Client: The target is the TIGR03089 family protein from Arachnia propionica: MLFSDALSWLPAAHPLFVHYDEDAGTRIELSAVTFRNWVDKTANLLDDLGVGEGDDVQLDLITTHPGHWATWVWVAAIWQRAAVVTADRGVPTVMAAGSRPPTPGAIICSMHPLNLPVAEPPEDTTDFAEVLAQPDLHLAEPVGLTSPAWATPAATLDHGQIAATAARTTAGVAHQPPGDWAGISQLLVAPVLGGGTTVSVTGGDGSTLERILSQERGELLHLP
My starting design is a 63-residue minibinder: MSIKKMRAEDKDGEKYYRMEIFEKDDKGKDQKALVLDFREDLVSEEELEELLERFKLLAKEFR

Consultant: All structures and binding outcomes here are computer predictions rather than measurements.

Client: For the first trial, I'm planning to introduce F62→A. What happens to binding?

Consultant: Predicted binding decreases sharply. F62, in the loop after the binder's helix, rests against target T34, N37 and W38. With alanine, no reliable bound arrangement emerges, suggesting that the large ring is an anchor.

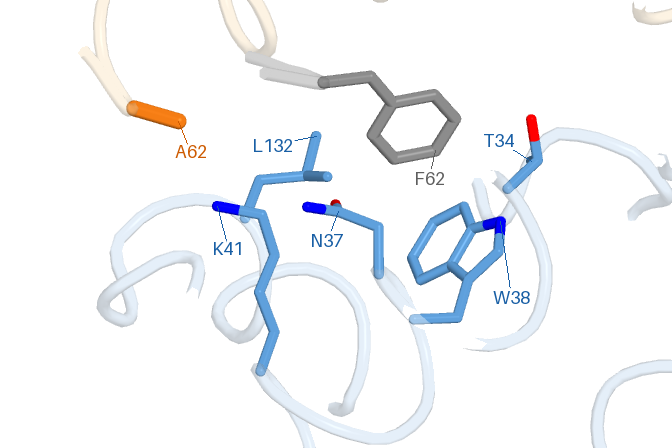
F62→A near target T34, N37 and W38, with the old side chain gray, the new one orange and target residues blue. In every panel, a dashed line is a polar contact in that particular model; a bond that most other predictions lack is treated as absent in the text.

Client: Is binding worse or better with F62→P?

Consultant: Much worse, in the prediction. Proline gives up the ring's contacts and only grazes target D136, while binder L34 loses its packing against target I28. Like alanine, it is probably too small to replace phenylalanine.

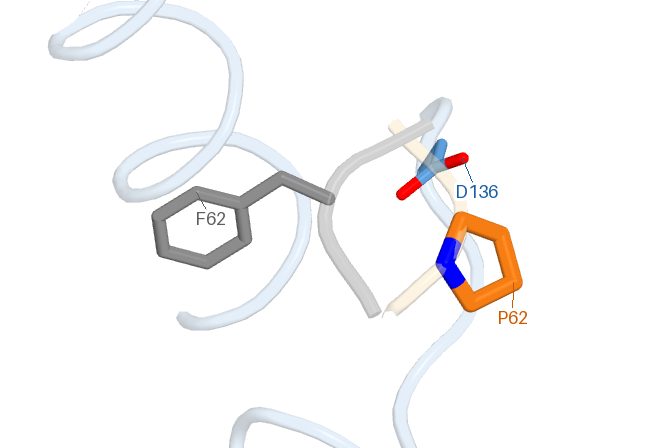
F62→P beside target D136.

Client: Is A33→S a neutral edit as far as binding goes?

Consultant: No, it's predicted to be highly detrimental. A33, in the binder's third strand, hydrogen-bonds through its backbone to target S31 and T34. Serine could make the same bonds, yet the variant cannot be placed confidently. Perhaps its hydroxyl fits poorly where the backbones meet.

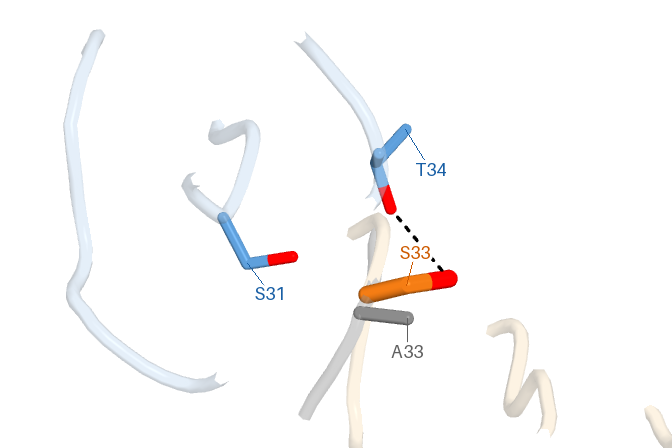
A33→S with target S31 and T34.

Client: What would you expect F55→Y to do to binding strength?

Consultant: Probably weaken it greatly. F55, on the binder's helix, lies against target L114, and tyrosine leaves the binding arrangement uncertain. The added hydroxyl may be costly to bury at this nonpolar contact.

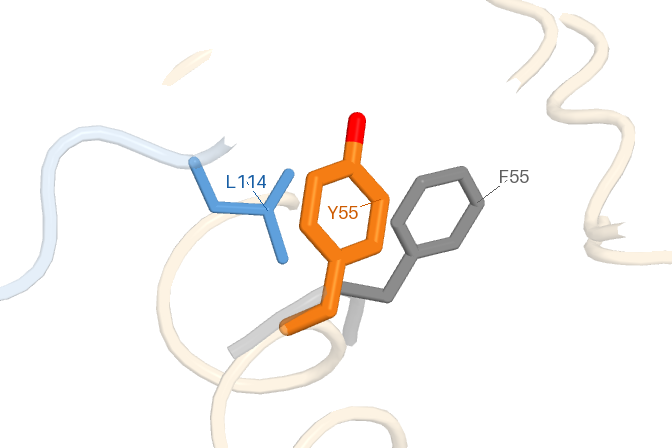
F55→Y beside target L114.

Client: Is the D12→E variant a poorer binder than the template, meaning the best design so far?

Consultant: No, it's modelled as roughly equivalent. D12, in a binder loop, only brushes target R211. The longer glutamate packs against that arginine and keeps the negative charge, without evident benefit.

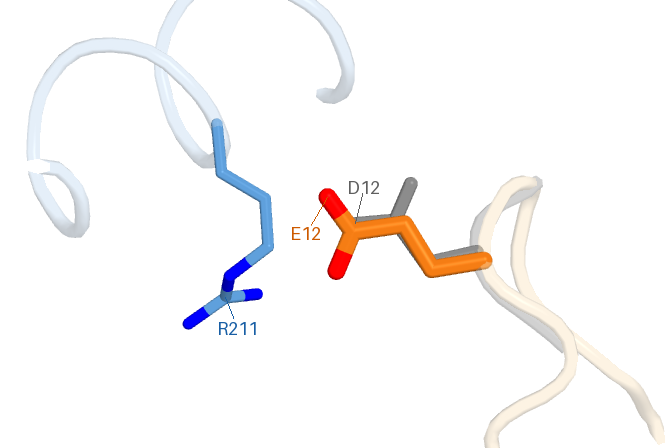
D12→E beside target R211.

Client: How would you classify the effect of L42→M on affinity: enhancing, neutral or detrimental?

Consultant: Neutral, as computed. L42, in another binder loop, skims target A24 and G25. Flexible methionine settles against A24, but that seems to add little. The starting design remains the template.

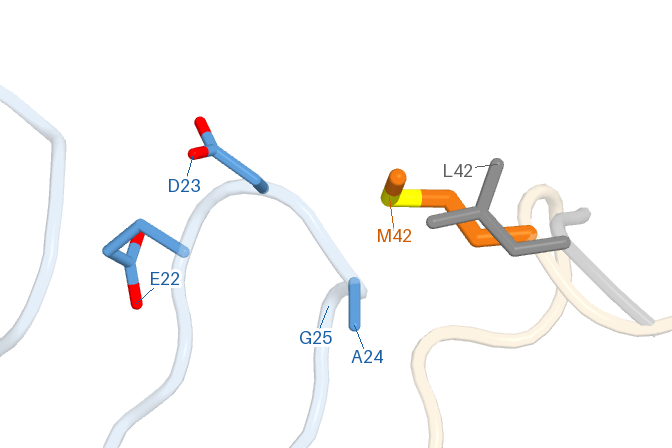
L42→M near target E22, D23, A24 and G25.

Client: What happens to binding if I introduce L36→Y?

Consultant: Predicted binding increases. On the binder's third strand, leucine touches target P113 and L114. Tyrosine keeps those contacts and also reaches T26, I28 and H112, so its ring plausibly fills space between the target's strand and loop. This variant becomes the template.

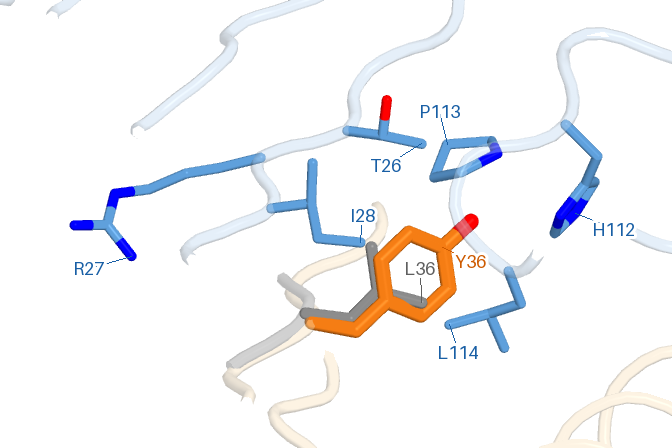
L36→Y among target T26, I28, H112, P113 and L114.

Client: Is binding worse or better with K32→P?

Consultant: Neither; it's predicted to be about unchanged. Binder K32 hardly meets target S31, and proline makes only glancing contact with A13 and S31. Proline often disrupts strands, but this spot in the third strand appears to tolerate it.

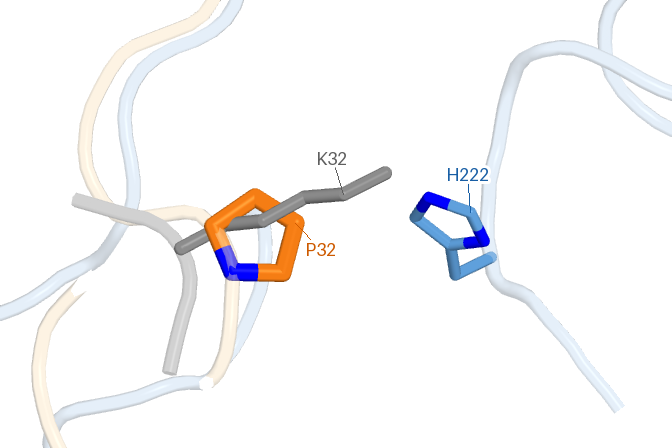
K32→P shown with target H222.

Client: Is R54→H neutral for binding?

Consultant: Yes, it's expected to be. From the binder's helix, arginine hydrogen-bonds to the backbone of target L114 and N115 and packs against L114 and L116. Histidine keeps all but the N115 bond, which therefore looks dispensable.

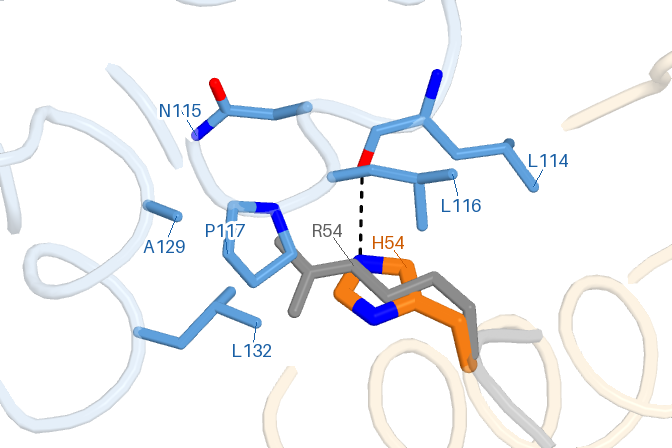
R54→H near target L114, N115 and L116.

Client: What, if anything, should F55→H do to binding strength?

Consultant: I'd expect it to weaken severely. Phenylalanine's contact with target L114 gives way to a complex with no dependable arrangement. Histidine and tyrosine are both more polar than phenylalanine, so an aromatic ring alone seems insufficient here.

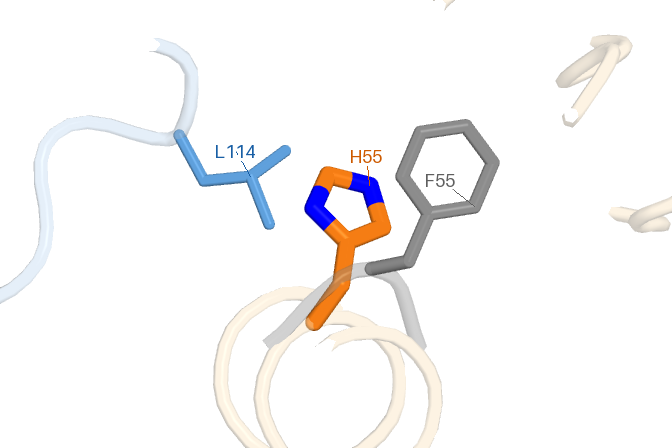
F55→H beside target L114.

Client: Is the Q31→F variant a poorer binder than the template?

Consultant: No, it's predicted to be a better one. Glutamine, in the binder's third strand, packs only against target A13. Phenylalanine spreads across target A12, A13, S31 and V33, a largely nonpolar patch that likely suits a ring better than an amide. The backbone of binder E61 also gains a hydrogen bond to target K41. The template now carries Q31→F/L36→Y.

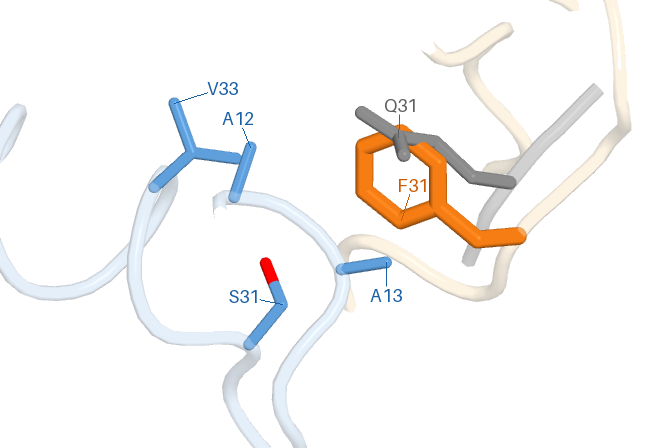
Q31→F with target A12, A13, S31 and V33.

Client: Is Y36→F enhancing, neutral or detrimental for affinity?

Consultant: Neutral, by prediction. Phenylalanine touches the same target residues as tyrosine: T26, I28, H112, P113 and L114. That points to the ring, rather than the hydroxyl, as the source of the earlier gain. The template keeps Y36.

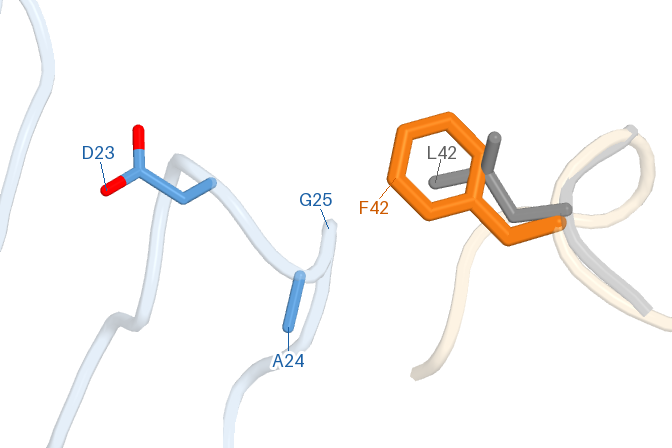
L42→F near target D23, A24 and G25.

Client: That discussion of Y36→F runs ahead of L42→F, which precedes it on the same template. What happens to binding with L42→F?

Consultant: Predicted binding stays put. Phenylalanine lies against target A24 and G25, which leucine only skims, but such small residues may offer a ring little to grip. Neither L42→F nor the subsequent Y36→F is carried forward.

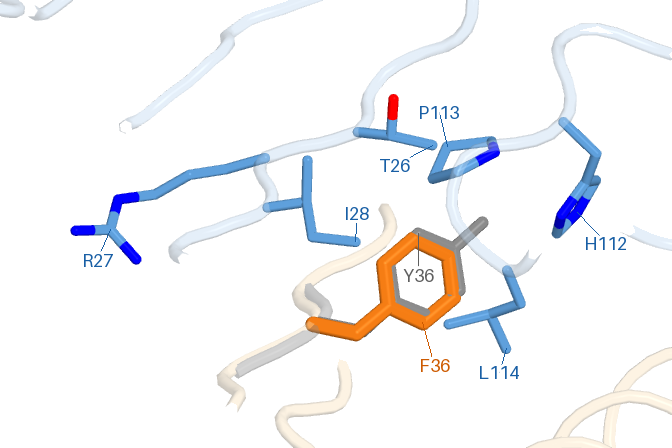
Y36→F among target T26, I28, H112, P113 and L114.

Client: Is binding worse or better with F38→I?

Consultant: Better, as modelled. F38, in the binder's third strand, scarcely reaches target G25 and T26, whereas isoleucine packs against T26. Its branched side chain favors strands and may fit more snugly. Binder Y36 loses its contact with target I28, however, so contacts only partly explain the gain. The edit joins the template.

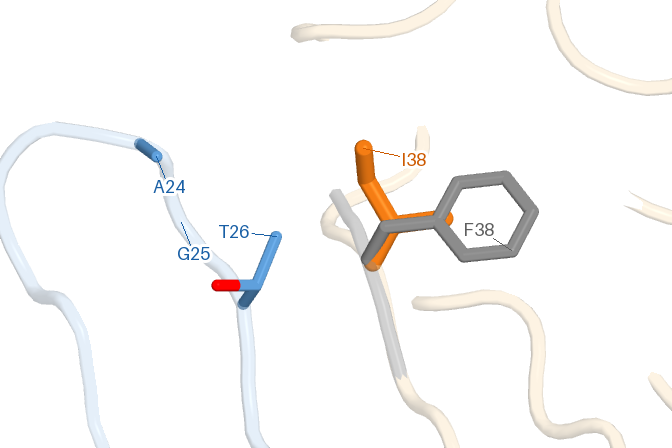
F38→I near target A24, G25 and T26.

Client: Is L42→N a neutral edit for binding?

Consultant: Yes, predicted neutral. Asparagine turns leucine's faint contact with target A24 into packing and a hydrogen bond to its backbone. Meanwhile, binder D12 loses the salt bridge it makes with target R211 in the current template, possibly offsetting any gain. L42 stays.

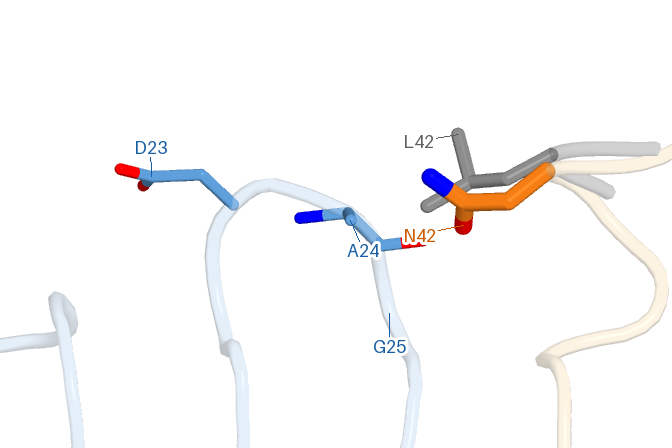
L42→N near target D23, A24 and G25.

Client: Which design is best overall?

Consultant: The one carrying Q31→F/L36→Y/F38→I, which has a confidently modelled interface and is predicted to bind far better than the start: MSIKKMRAEDKDGEKYYRMEIFEKDDKGKDFKALVYDIREDLVSEEELEELLERFKLLAKEFR

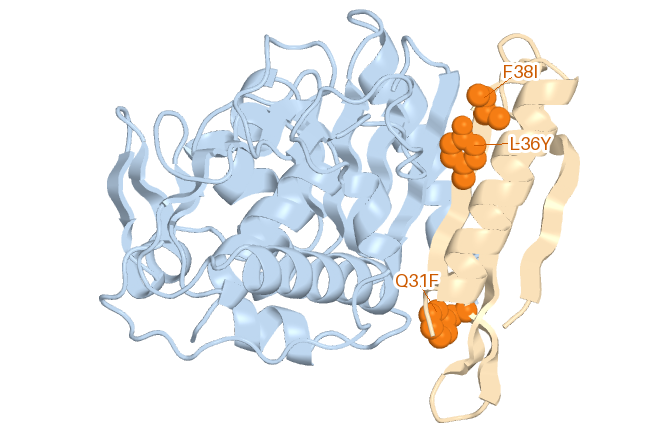
The final complex, with the target pale blue, the binder pale orange and the side chains of Q31→F/L36→Y/F38→I as orange spheres.

Client: So what does this target want from a binder?

Consultant: The predictions favor a paired strand with hydrophobic packing around it. Binder A33, V35, D37 and R39 bond backbone to backbone with target S31, E29, R27 and G25, and D37 adds a salt bridge to target R27. Along that binder strand, they favor phenylalanine at 31, tyrosine or phenylalanine at 36, and isoleucine at 38. Beyond it, binder F55, L57 and L58 supply nonpolar contacts around target L114 and L132, while binder F62 sets a large ring against target T34, N37 and W38.

They argue against serine at binder position 33, more polar rings at 55 and small replacements at 62. The edits tried at 12, 32, 42 and 54 make little predicted difference, even where they add contact.